Mutations at the interface of a minibinder with an HPr phosphocarrier

A surface that mixes exposed hydrophobic side chains with lysines and polar loops poses two problems for a binder: covering the nonpolar atoms, and compensating the polar groups that lose their water. The target here, an HPr family phosphocarrier from Cardiobacteriaceae, presents such a site. All structures and effects below are computed, with none measured in a laboratory.

Target sequence: MQEKNLTLNNPSGLHARPAKDFVQLAKGFEANVTIVKDGNEYNGKSLMKLLQAGLSKGDQLVLKTDGADEADALEKLADYITNLAE

Starting minibinder, 91 residues: SEEAWEELEEILERRGERAEAISFLDDREEGEEFLRLAARRGFSVEEIARRVSSERVREEIYRELERAGRRNPGMTAEEALEVILRVLRRH

In the starting model, binder Y62, L65, L81 and I84, from helices 5 and 6, cover a patch formed by target A16, L47, M48 and L51. Around it, binder E20 forms a salt bridge with target K20, while binder D26, E66 and R70 supply hydrogen bonds. Each step mutates the parent sequence, meaning the best binder so far.

Step 1 makes Y62L and L65T in helix 5, and the pair is predicted to be harmless. Leucine keeps the tyrosine's contacts with target L47 and L51 but loses A16, while threonine retains target L51 and adds M48. Smaller side chains apparently still cover the patch. With no gain, the parent sequence stays.

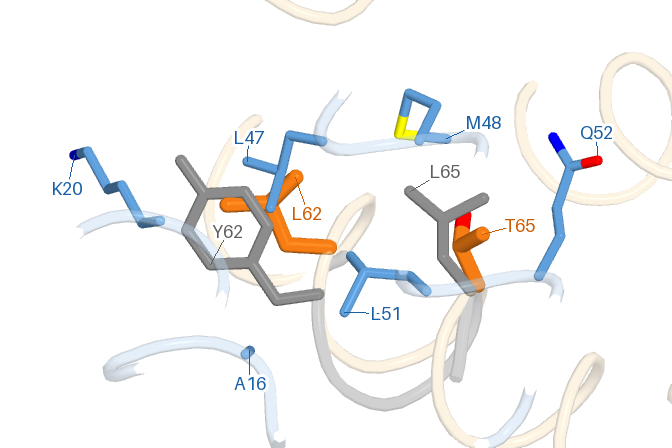
Y62L and L65T near target L47, M48 and L51, with old side chains gray, new ones orange and target residues blue. The close-ups each come from a single predicted structure, whose polar contacts are dashed; a bond that most other predictions lack is treated as absent in the text.

Step 2 combines D26W and E30M, which are computed to be unfavorable. In the parent sequence, loop residue D26 hydrogen-bonds to target S46 and the L47 backbone, and E30 in helix 3 rests against target M48. The variant cannot be placed reliably, so neither mutation can be singled out, and both are dropped.

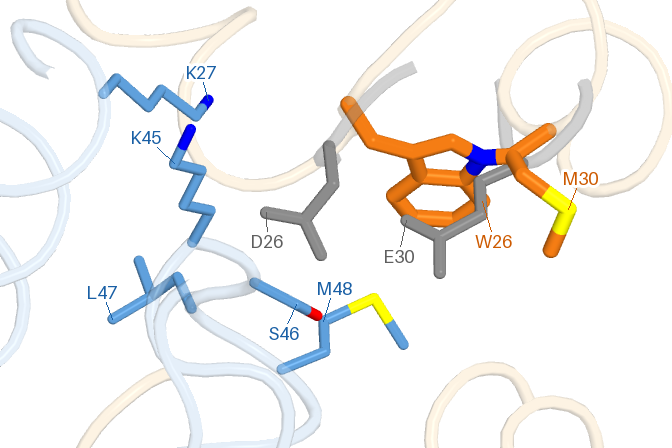
D26W and E30M laid onto the parent pose, beside target S46, L47 and M48.

With D26R and R70F in step 3, the modelled interaction gets weaker, and the pair is discarded. The binding geometry is uncertain, but phenylalanine cannot reproduce the hydrogen bond from R70, in helix 5, to target S56. Arginine at position 26 may also be repelled by nearby target lysines.

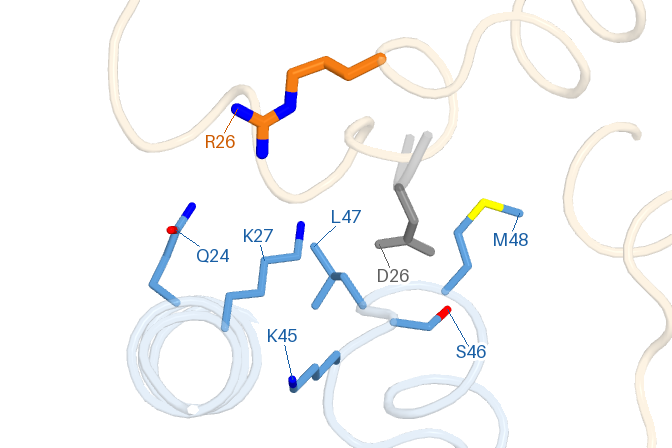
D26R laid onto the parent pose, near target K27, K45 and S46.

Step 4, E30P in helix 3, is computed to be neutral. Glutamate lies against target M48, whereas proline makes no lasting contact with the target, suggesting that this contact contributes little. The parent sequence keeps E30.

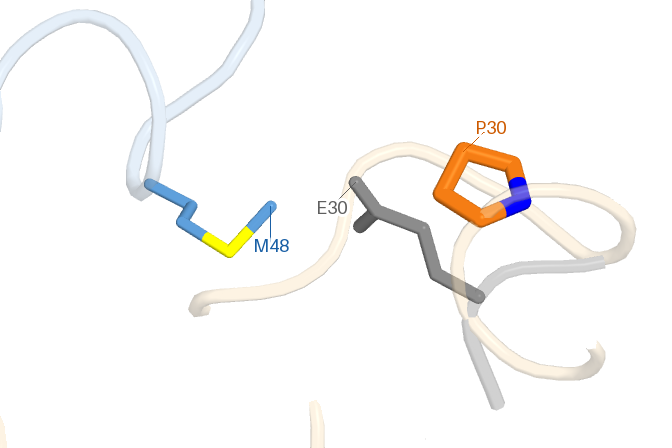
E30P beside target M48.

In step 5, D26Y and I84E leave the modelled interaction about the same and are not adopted. Tyrosine loses the aspartate's hydrogen bonds and only grazes target K27 and S46, but binder E30 picks up a bond to S46, possibly compensating. In helix 6, glutamate meets target M48 as isoleucine does, presumably through its methylene groups.

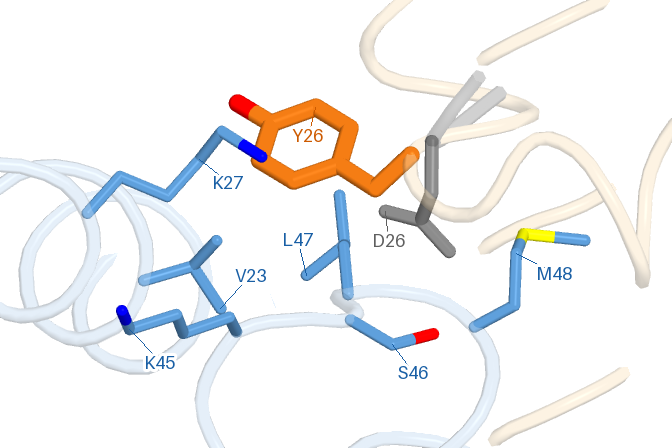
D26Y near target K27, S46 and L47.

Step 6 introduces L65P and L81F, a pair predicted to be harmful. The original leucines contact target L51 and M48, respectively, and the variant has no dependable pose. Proline probably disrupts helix 5, although crowding by phenylalanine in helix 6 could contribute. Both leucines stay.

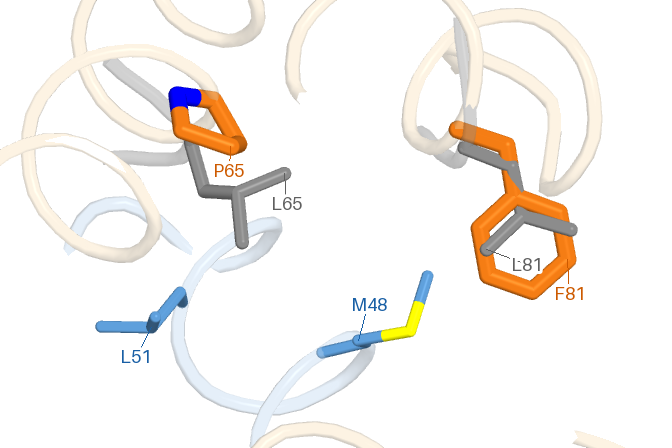
L65P and L81F superimposed on the parent pose, with target M48 and L51.

Y62R, in step 7, is computed to be unfavorable and is set aside. Tyrosine spans target A16, L47 and L51, while the placement of arginine is uncertain. Since leucine is tolerated here in step 1, the likely problem is a charge on the hydrophobic patch rather than loss of the ring.

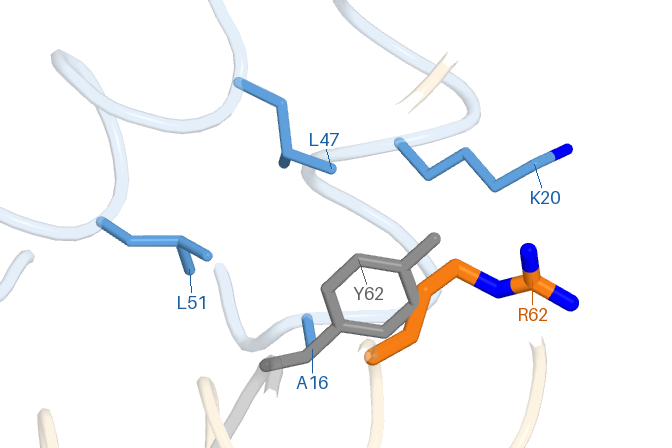
Y62R with target A16, K20, L47 and L51.

Step 8 makes F24L in helix 2, and the modelled interaction gets stronger. Phenylalanine only brushes target L47 and M48, whereas leucine settles against L47, perhaps because a smaller, branched side chain fits more closely. F24L enters the parent sequence.

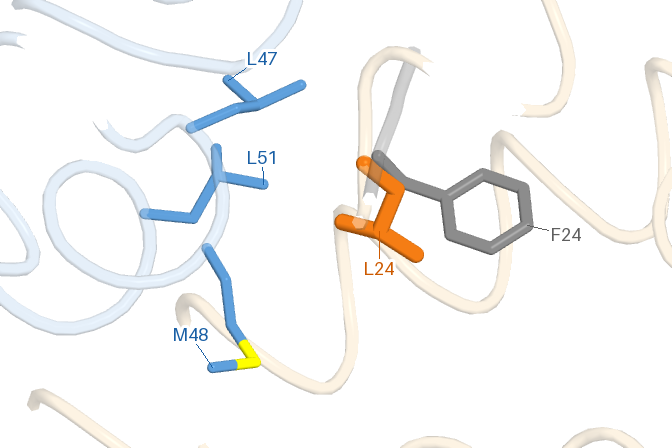
F24L beside target L47, M48 and L51.

Step 9 pairs E30G with L65P and is predicted to be very harmful. In the updated parent sequence, E30 touches target M48 and forms a salt bridge with K49, while binder L65 covers target M48 and L51. No reliable complex emerges, plausibly because glycine and proline both destabilize helices. Neither is kept.

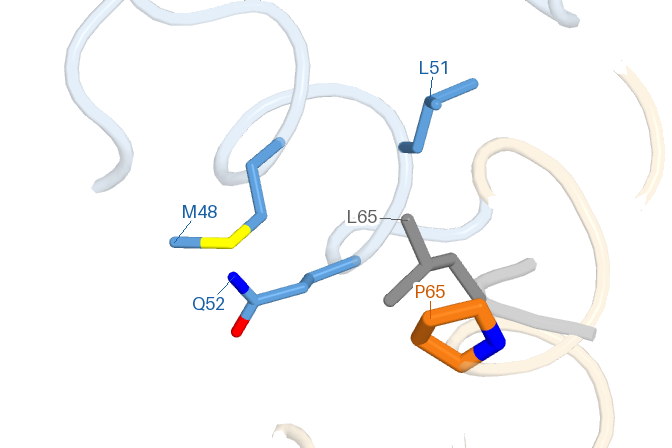
L65P laid onto the parent pose, near target M48, L51 and Q52.

D27E and G69L, in step 10, are computed to be strongly unfavorable and are dropped. Binder loop residue D27 has no persistent target partner, and G69 in helix 5 just reaches target Q52. Leucine may not fit the space that glycine occupies, but the variant's pose is too uncertain to confirm this.

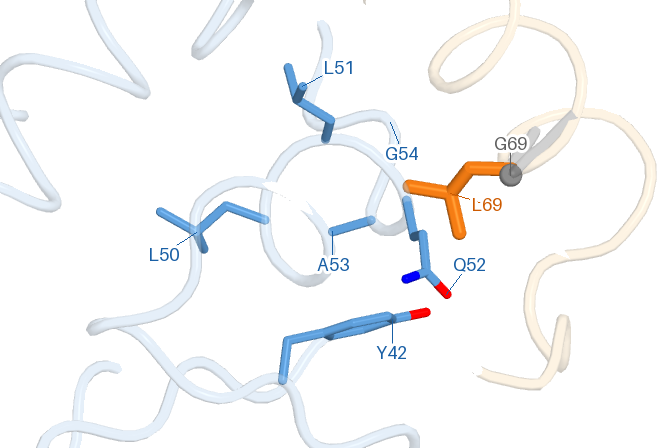
G69L superimposed on the parent pose, near target L51, Q52 and G54.

In step 11, the loop mutations L25M and D26L are predicted to be harmless. Position 25 goes from a glancing contact with target M48 to a backbone hydrogen bond with it, and position 26 trades its current salt bridge with target K27 for packing against M48. Binder L24 gains contacts, but R70 loses its bond to target S56. These changes may cancel, and the parent sequence stands.

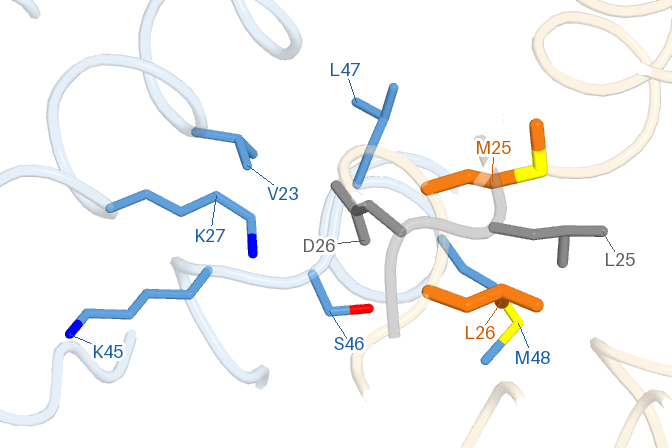
L25M and D26L with target K27, S46 and M48.

The modelled interaction for step 12, L25V with L65Y, gets weaker, so neither mutation is retained. Binder L25 has little contact to lose, whereas L65 sits against target M48 and L51. Tyrosine could be too bulky there, though the variant is not placed with confidence and valine may share responsibility.

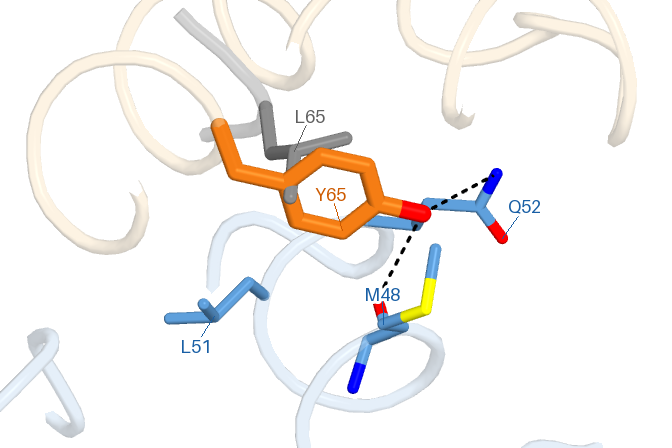
L65Y near target M48, L51 and Q52.

Step 13 makes R70Q alone, which is predicted to be harmful. Arginine hydrogen-bonds to target S56, and the glutamine variant has no well-defined pose. Glutamine can also donate hydrogen bonds, so the reach or charge of arginine probably matters. R70 stays.

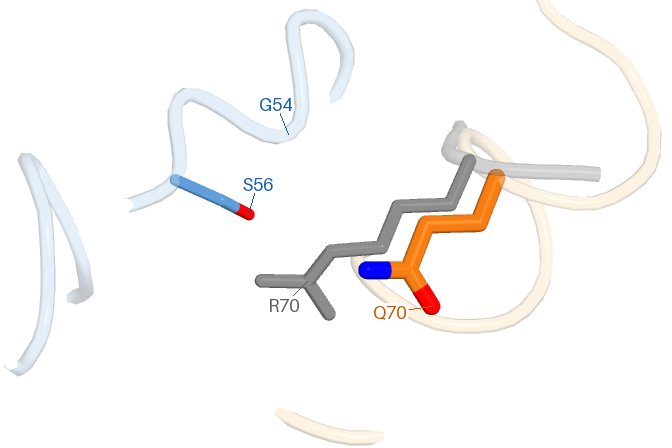
R70Q laid onto the parent pose, beside target G54 and S56.

E59R and L81V, in step 14, are computed to make little difference and are not carried forward. Neither side chain at position 59, in helix 5, steadily engages the target. Valine gives up the leucine's contact with target M48, which appears dispensable, while the backbone of binder D26 gains a hydrogen bond to target K27.

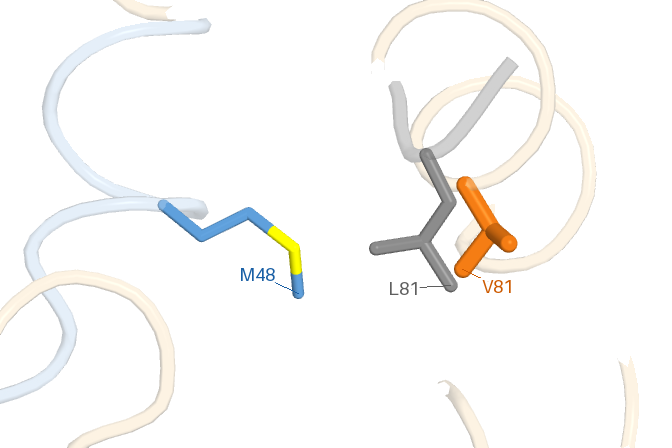
L81V beside target M48.

Step 15 combines E66N and A80H, and the result is computed to be unfavorable. E66 in helix 5 contacts target H15 and L51 and hydrogen-bonds to the A16 backbone, while A80 in helix 6 lies against target M48 and Q52. Asparagine may be too short or histidine too large, but there is no trustworthy pose to decide. Both are discarded.

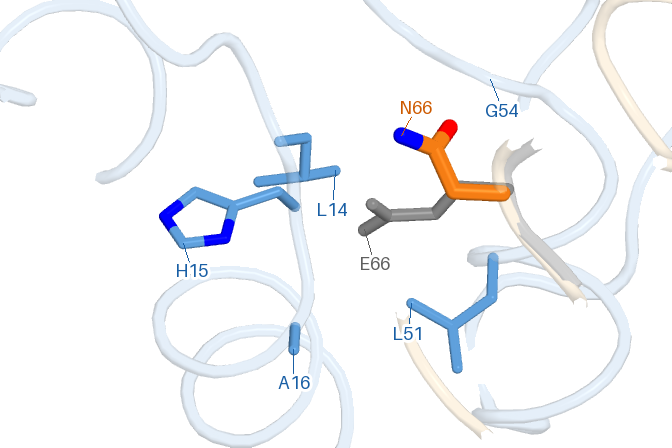
E66N superimposed on the parent pose, near target H15, A16 and L51.

With L25F and E66R in step 16, the modelled interaction gets much stronger. Phenylalanine turns a marginal contact with target M48 into packing. Arginine keeps target H15 and L51, adds G54, and replaces the bond to A16 with bonds to the L14 and L55 backbones, whose carbonyls likely suit its donor groups. Binder Y62 also reaches target K20. The contributions cannot be separated, and both mutations join the parent sequence.

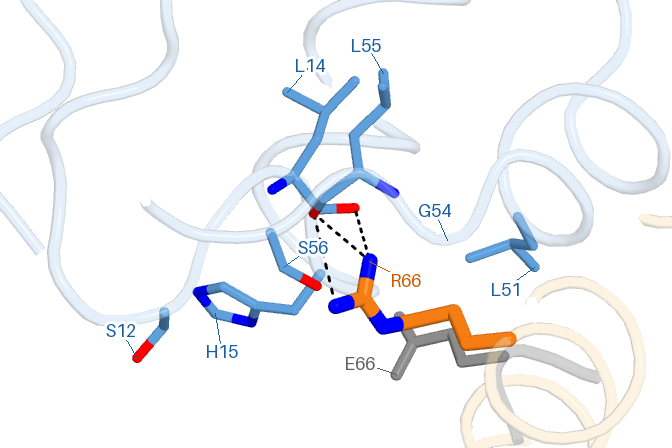
E66R with target L14, H15, L51, G54 and L55.

Step 17 makes S23L and D26A, which are computed to be strongly favorable, and both are kept. In helix 2, serine only skims target L47, whereas leucine lies against target K20 and Q24 and forms a backbone hydrogen bond with L47. Alanine gives up the aspartate's bond to target S46 but fits against K45 and S46. Binder L24, F25 and E30 gain hydrogen bonds to target M48, K27 and S46, respectively, although some packing on target L51 and M48 is lost. Together the mutations appear to seat the end of helix 2 and its loop more closely.

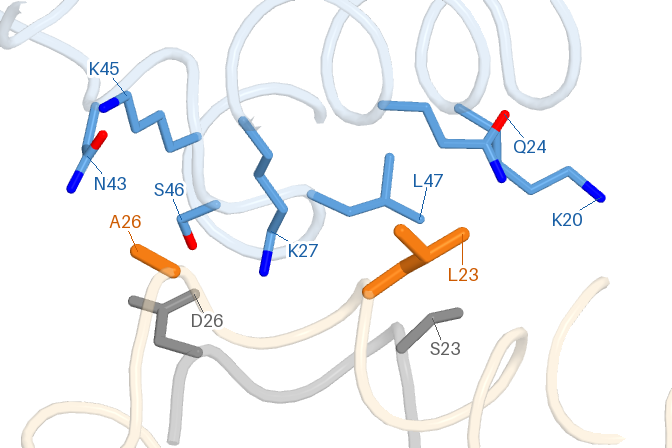
S23L and D26A with target K20, Q24, K45, S46 and L47.

The best design carries S23L, F24L, L25F, D26A and E66R. Its interface is modelled with confidence, and its predicted interaction is much stronger than that of the starting design.

Final sequence: SEEAWEELEEILERRGERAEAILLFADREEGEEFLRLAARRGFSVEEIARRVSSERVREEIYRELRRAGRRNPGMTAEEALEVILRVLRRH

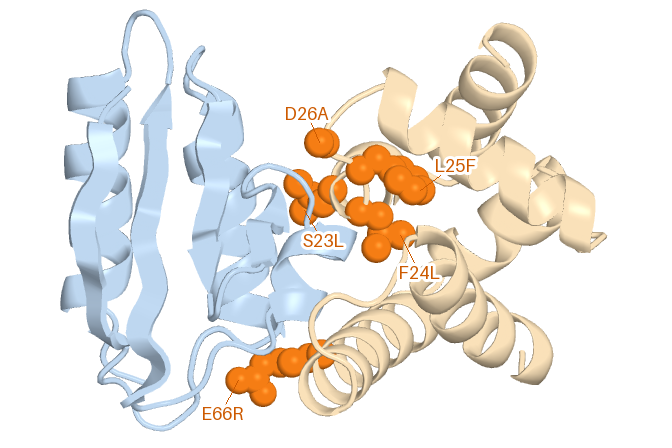
The final complex, with the target pale blue, the binder pale orange and side chains that differ from the start as orange spheres.

The predictions favor nonpolar cover for target L47, M48 and L51, supplied by binder L24, Y62 and L65, with more latitude at positions 81 and 84. They also favor a segment at positions 23 to 26 whose backbone hydrogen-bonds to target L47 and M48. Leucine at 24 helps on its own, whereas leucine at 23, phenylalanine at 25 and alanine at 26 are supported only by paired mutations. At the polar rim, the favored design uses long hydrogen-bond donors, R66 and R70, to reach the target loops around S12 and G54 to S56, and glutamates at 20, 30 and 59 to meet target K20 and K49.

The predictions argue against arginine at binder position 62 and against shortening R70 to glutamine. Less directly, since the evidence comes from pairs, they disfavor proline or tyrosine at 65 and bulky replacements for G69 and A80.